Substitutions in a nanobody modelled against BolA

The starting design is a nanobody that sits against a helical face and an adjoining strand of the DNA-binding transcriptional regulator BolA from Paracoccaceae, mainly through its CDR3 loop. Every structure here, and every gain, loss or tie, is a computed estimate and not a measurement.

Target sequence: MIKLERTADHIEKTLREAFNPQELEVSDVSEAHRGHSGFQEGGESHFEVRITATHFSGMSRIAQHRAIHAALGRDCIERIHALALTVRGV

Starting design: QVQLQESGGGLVQAGGSLRLSCAASGHTSSLLITGWFRQAPGKEREFVGAIDLRYGSTSYADSVKDRFTISRDNAKNTVYLEMNNLKPEDTAVYYCAATELIIVEVDDEELYDYWGQGTQVTVSS

In silico complex, binder last:
């Protein structure tokens, strides 16, 4: 049986390939948003990312967000409702 | 490639209402969040509220919660700020801002890359 890729695993693989980070954590935090307006059943809607990579050194916060969005690509971004980023340079 | 234009500002008596509009033009299909900010004379610009353009969820600063309502008309590429029970402390220049990013920190003005020119709201006692 072919196992479907989880969105969190796809995000982690993609960001690791794009930035070769020193530190990367990706969490699906969709369950913590249950009961809020706009909650989507089935999970895979709310993600937290913590990433440390040389690429982000000297970048403004908006540039960091743009770089991560560009790496994830439109198809991935369209599946995500919220993306909380903690981004560090080296 | 995205332009934002606020309208609807003016002079209003305390307890009154105004509705501001933020019309977006250009490549607007990429916008994901619109926020409202305001700046009173001599003060730092502060967050008022925001709306997610895909899902319609809203967030508000505590000082305006229950008095202000943000809504959208995606067909017109316009976001509205309906302000009720206005107080003199609501006097400010109101700015709309927009981003193409999925963000959680909707009150962080650094994450918005498109800004309107502002519209003055003056609340007299």
């Amino acid at each position: 049986m072919i196992k479907l890729e989880r969105t969190a695993d796809h995000i982690e693989k993609t960001l690791r390939e794009a930035f070769n980070p020193q530190e990367l954590e990706v969490s699906d935090v969709s369950e913590a948003h249950r009961g809020h307006s706009g909650f989507q059943e089935g999970g895979e809607s709310h993600f937290e990312v913590r990433i440390t990579a040389t690429h982000f050194s000297g970048m403004s916060r908006i540039a960091q967000h743009r770089a991560i969005h560009a790496a994830l690509g439109r198809d991935c971004i369209e599946r995500i409702h919220a993306l909380a980023l903690t981004v560090r340079g080296v | 490639q995205v332009q934002l234009q606020e309208s609807g500002g003016g002079l209003v008596q305390a307890g009154g209402s105004l509705r501001l509009s933020c019309a977006a033009s250009g490549h607007t299909s990429s916008l994901l969040i619109t926020g409202w900010f305001r700046q009173a004379p001599g003060k730092e610009r502060e967050f008022v509220g925001a709306i997610d353009l895909r899902y319609g969820s809203t967030s508000y600063a505590d000082s305006v919660k229950d008095r202000f309502t943000i809504s959208r008309d995606n067909a017109k590429n316009t976001v509205y700020l309906e302000m009720n029970n206005l107080k003199p402390e609501d006097t400010a220049v109101y700015y709309c801002a927009a981003t193409e990013l999925i963000i959680v920190e909707v009150d962080d003005e650094e994450l918005y890359d498109y800004w309107g020119q502002g519209t003055q709201v003056t609340v007299s006692s």

Both chains are numbered sequentially, without an antibody numbering scheme. In CDR3, L101 lies against target H65, R66 and H69, and L111 against target R61, I62 and H65. Binder I102 contacts target I77, I80, A82 and L83 and makes a backbone hydrogen bond to H69, while binder V104 rests on target A84. Binder E105 and D108 form salt bridges with target R61, as D113 does with target R66. In CDR2, R54 hydrogen-bonds to the target backbone at I80, and Y55 both touches and hydrogen-bonds to target H81. This design is the first running best, and each step is a change to the running best, judged against it.

The first step, Y112->H with D113->I, is predicted to weaken binding greatly. Y112 only grazes target I62, but D113 pairs with target R66, which isoleucine cannot do. The lost charge is a plausible cause, though the variant has no reliable pose and the two substitutions cannot be separated.

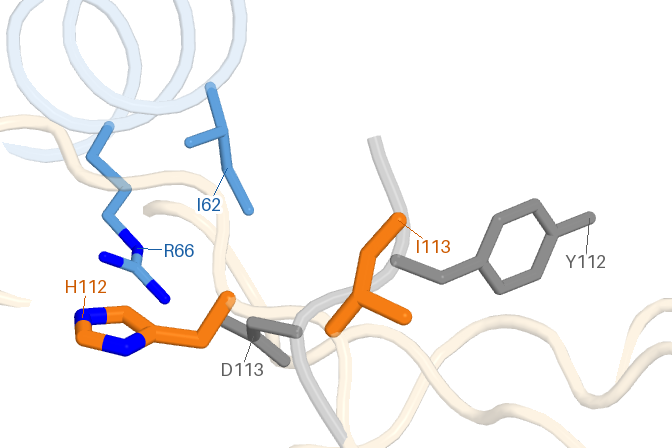
D113->I and Y112->H near target I62 and R66, laid onto the earlier pose, with old side chains gray, new ones orange and target residues blue. Throughout, dashed lines are the polar contacts of just the one model drawn; the text follows the consensus of the predictions, so the two can differ.

Combining I102->M, I103->M and V104->I is predicted to weaken binding. I102 and V104 supply nonpolar contacts around the target strand, while I103 has little contact. Longer side chains may fit poorly there, but the model cannot place this variant with confidence.

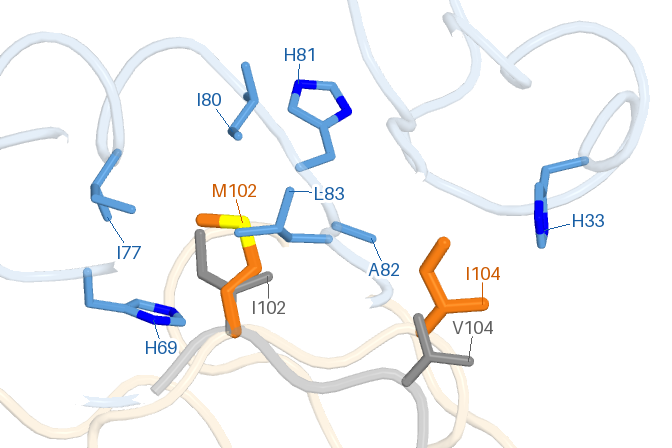
I102->M and V104->I with target H69, I77, I80, A82 and L83.

Y55->W with I102->Y is also predicted to weaken binding. Both enlarge side chains that already touch the target, the first at H81 and the second among I77, I80, A82 and L83. Crowding is possible, although no dependable pose shows it.

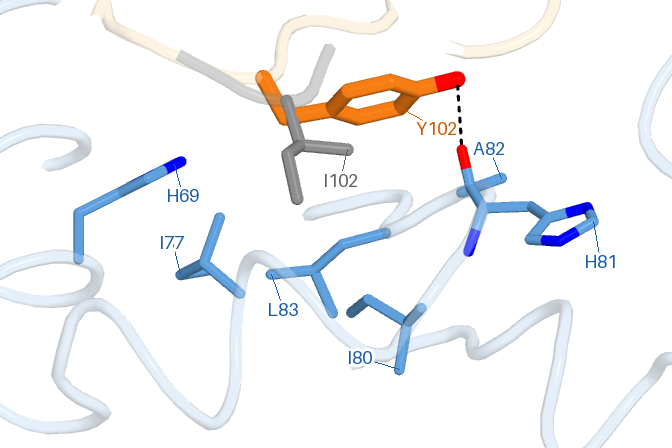
I102->Y with target H69, I77, I80, A82 and L83.

L111->F leaves predicted binding about the same. The ring keeps leucine's contacts with target R61 and H65 and gives up I62, which binder L101 now touches. The extra bulk seems merely to redistribute the packing, and the substitution is not kept.

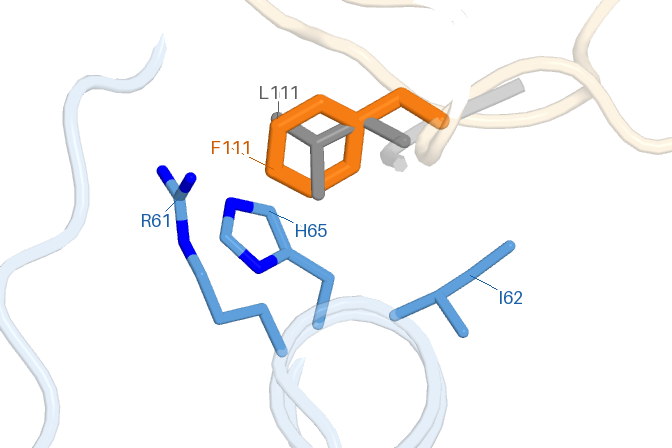
L111->F with target R61, I62 and H65.

A large weakening of binding is predicted for L101->M, L111->I and Y112->K together. Both leucines covering the target's helical face change shape, and a charge appears near target I62. With the pose uncertain, no single substitution can be blamed.

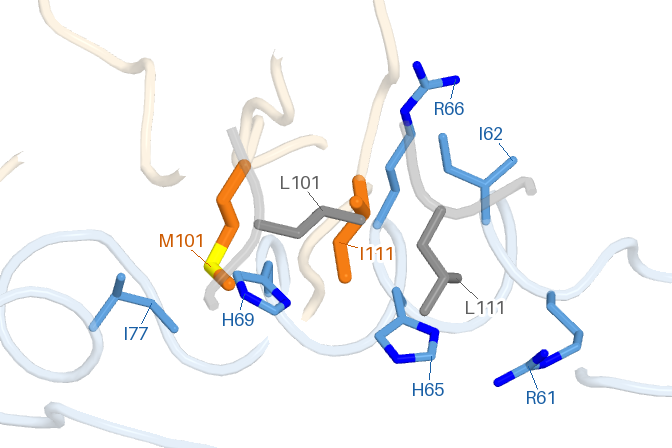
L101->M and L111->I, laid onto the earlier pose, with target R61, I62, H65, R66 and H69.

L101->F, I102->P and D113->E together make little difference to predicted binding. F101 keeps leucine's contacts and adds target I62. P102 loses the hydrogen bond to target H69 and the packing on I80, A82 and L83, but touches H69 and I77 and bonds backbone to backbone with L83. E113 retains the bridge to target R66 and also reaches I62. Gains and losses may cancel, and the starting design remains the running best.

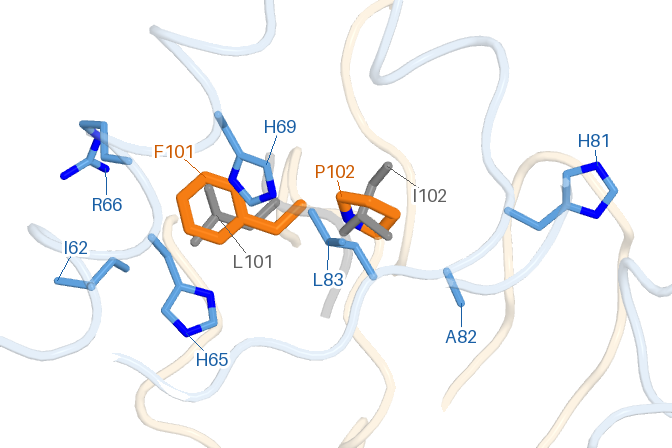
I102->P and L101->F with target I62, H65, R66, H69, A82 and L83.

The set L101->T, I102->M and Y112->L is predicted to weaken binding. Threonine offers less nonpolar surface to target H65, R66 and H69, and methionine changes the shape presented to I77 and I80. Either could matter, but the model settles on no clear arrangement.

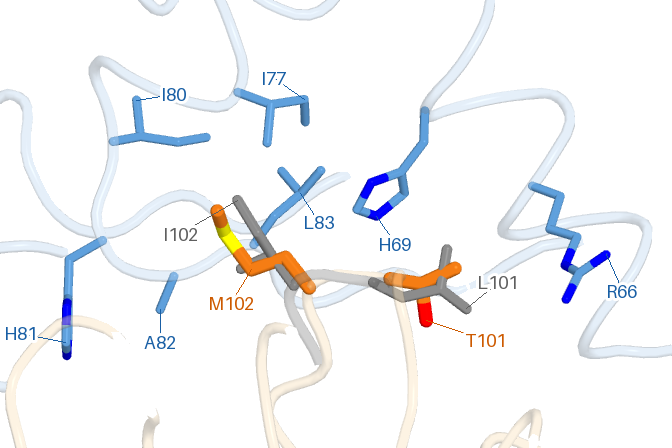
I102->M and L101->T with target R66, H69, I77, I80 and L83.

On its own, L101->I is predicted to weaken binding. Isoleucine matches leucine in size but branches closer to the backbone, which may spoil the fit against target H65, R66 and H69. The pose is too uncertain to confirm this, though the idea is consistent with the results for threonine and phenylalanine.

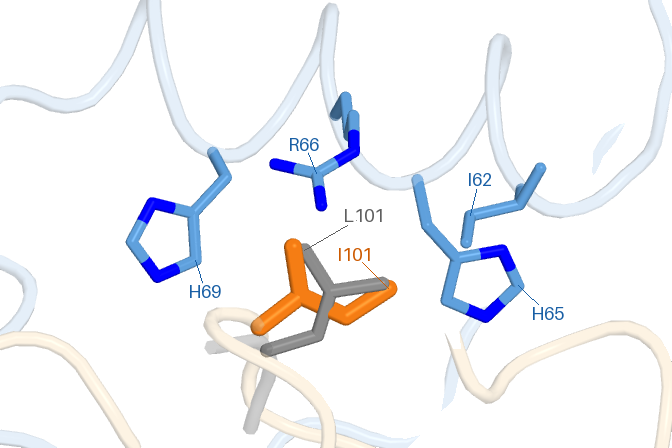
L101->I with target I62, H65, R66 and H69.

Weaker binding is predicted for Y55->M with E105->L. The pair removes both the ring against target H81 and one of the charges facing target R61. No trustworthy pose emerges, and either loss could be responsible.

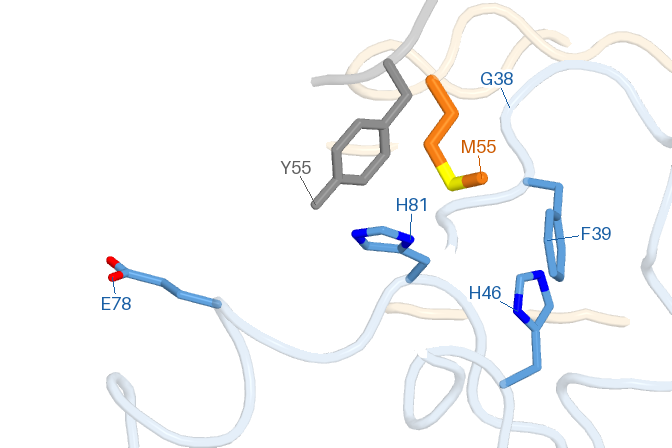
Y55->M with target G38, F39, H46, E78 and H81.

With Y55->F, predicted binding is essentially unchanged. The ring still lies on target H81 without tyrosine's hydrogen bond, suggesting that the hydroxyl contributes little. Tyrosine is retained.

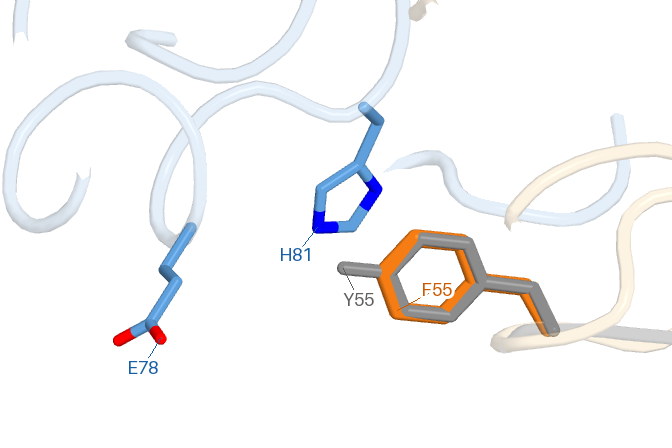
Y55->F with target E78 and H81.

L32->K, in CDR1, is predicted to strengthen binding. Leucine has no lasting contact with the target, whereas lysine forms a salt bridge with E78 on a target helix. Binder R54 also gains a salt bridge and a hydrogen bond to E78, and I102 trades packing on target A82 for H69. Engaging this acidic residue probably explains the gain, and the variant becomes the running best.

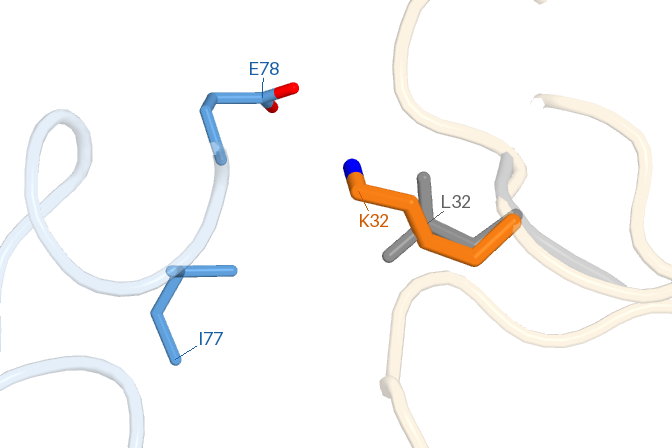
L32->K with target I77 and E78.

K32->G is predicted to weaken binding. Glycine makes no stable contact, and both K32's bridge and R54's new links to target E78 disappear. Since neither leucine nor glycine engages E78, lysine's advantage appears to come from its charge and reach. K32 stays.

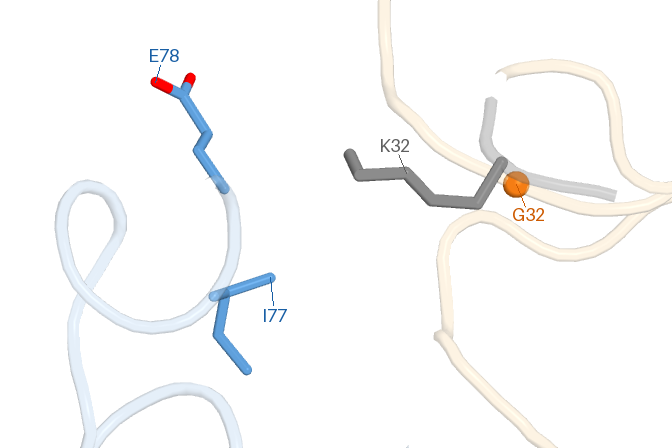
K32->G with target I77 and E78.

S57->N has no appreciable effect on predicted binding. Both small polar side chains rest against S37 in a target loop, so asparagine seems to add nothing, and it is not adopted.

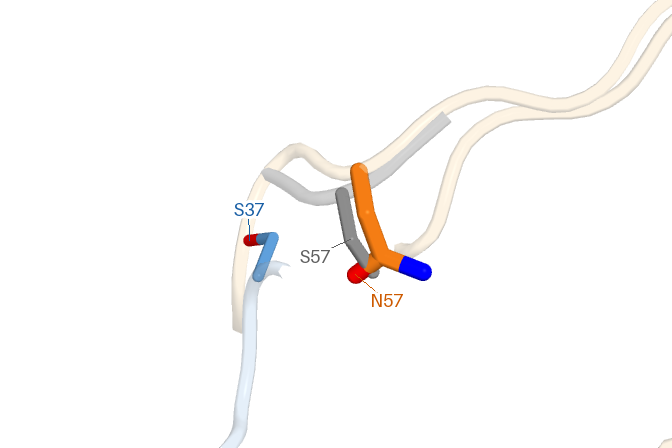
S57->N with target S37.

D52->R with I102->V is predicted to strengthen binding. Position 52 hardly meets the target with either side chain. The smaller V102 keeps its links to target H69 and I77 and exchanges packing on I80 and L83 for a backbone hydrogen bond with L83. Binder Y55 gains contacts with target S37 and G38, while R54 loses hydrogen bonds to the target backbone at I77 and I80. Valine may let CDR3 settle against the strand, though proline made the same bond in a step without gain. Neither substitution is isolated, and both pass into the running best.

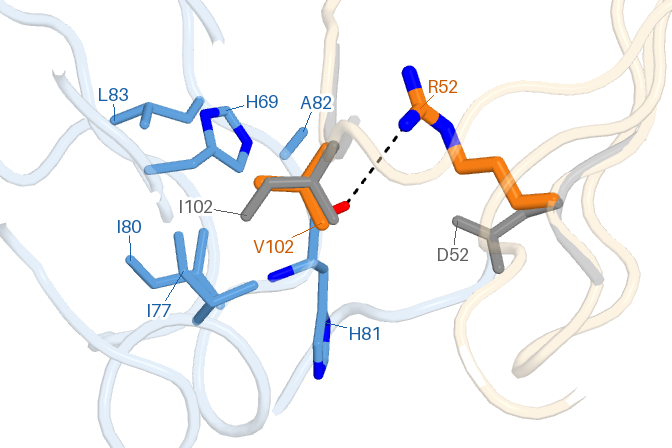
I102->V and D52->R with target H69, I77, I80, H81, A82 and L83.

Together, S30->D, R54->K and I103->P are predicted to strengthen binding. D30 forms a salt bridge with target R74, where serine had no steady partner. K54 keeps arginine's hydrogen bond to the backbone of target E78, but here lacks its salt bridge. P103, like isoleucine, only brushes the target, yet may stiffen the loop, as neighbouring V104 gains a backbone hydrogen bond with target L83. Binder E110 and L111 lose contact with target R61. The credit cannot be divided, and all three are carried forward.

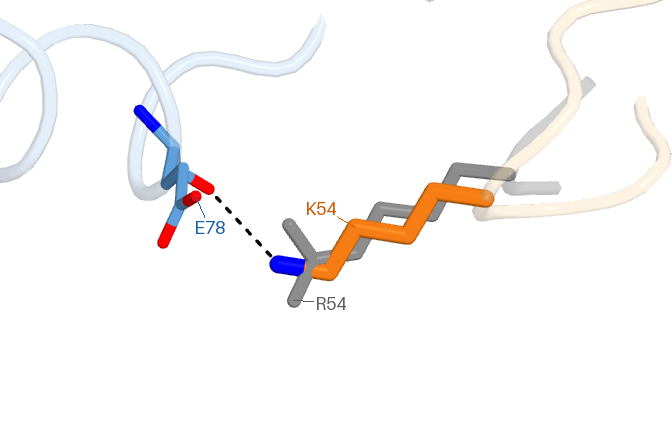
R54->K with target E78.

D113->E, this time alone, is predicted to strengthen binding. Glutamate keeps the salt bridge with target R66 and, being one carbon longer, also packs against it. Binder V102 gains packing on target I80 and L83, and V104 on L83, suggesting that the added reach lets CDR3 seat better. The substitution is kept, and its earlier tie may reflect the different residues around it.

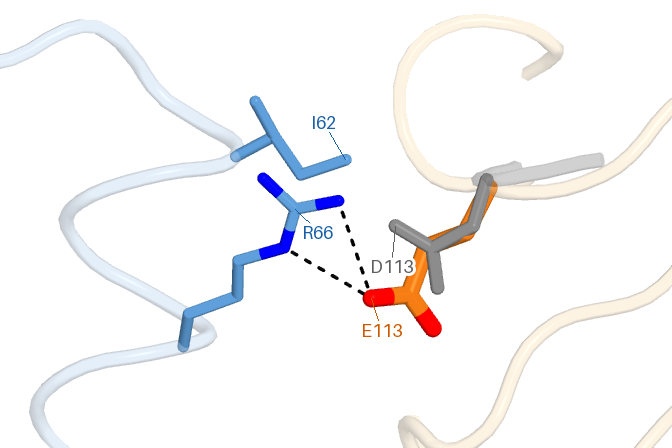
D113->E with target I62 and R66.

The resulting design is the best overall, with a confidently modelled interface and much stronger predicted binding than the start. It carries S30->D, L32->K, D52->R, R54->K, I102->V, I103->P and D113->E. In its model, R52 hydrogen-bonds to the target backbone at H81, K54 has a salt bridge with target E78, and L111 again touches target R61. D30 lies close to the like charge of target E78, a possible cost.

Final design: QVQLQESGGGLVQAGGSLRLSCAASGHTSDLKITGWFRQAPGKEREFVGAIRLKYGSTSYADSVKDRFTISRDNAKNTVYLEMNNLKPEDTAVYYCAATELVPVEVDDEELYEYWGQGTQVTVSS

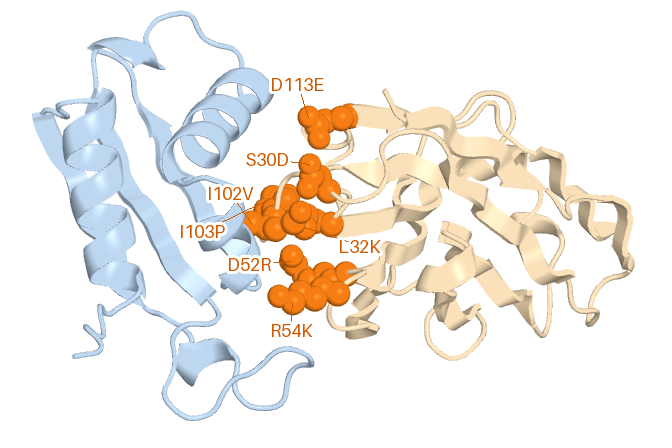
The final complex, with the target pale blue, the binder pale orange and side chains that differ from the start as orange spheres.

For this target, the predictions favor a nonpolar CDR3 core surrounded by complementary charges. Leucine suits binder positions 101 and 111 on the helical face, and phenylalanine appears tolerated. Compact valines at 102 and 104 fit along target A82 to A84 and bond to the L83 backbone, while an aromatic ring at 55 covers target H81. The best-supported charges are lysine at 32 for target E78 and glutamate at 113 for target R66. Acids at 105 and 108 facing target R61, and at 30 facing target R74, also feature, without separate tests. The predictions disfavor isoleucine at 101 and loss of the lysine at 32. On weaker evidence from combined substitutions, they also argue against methionine or tyrosine at 102 and nonpolar replacements for the acids at 105 and 113.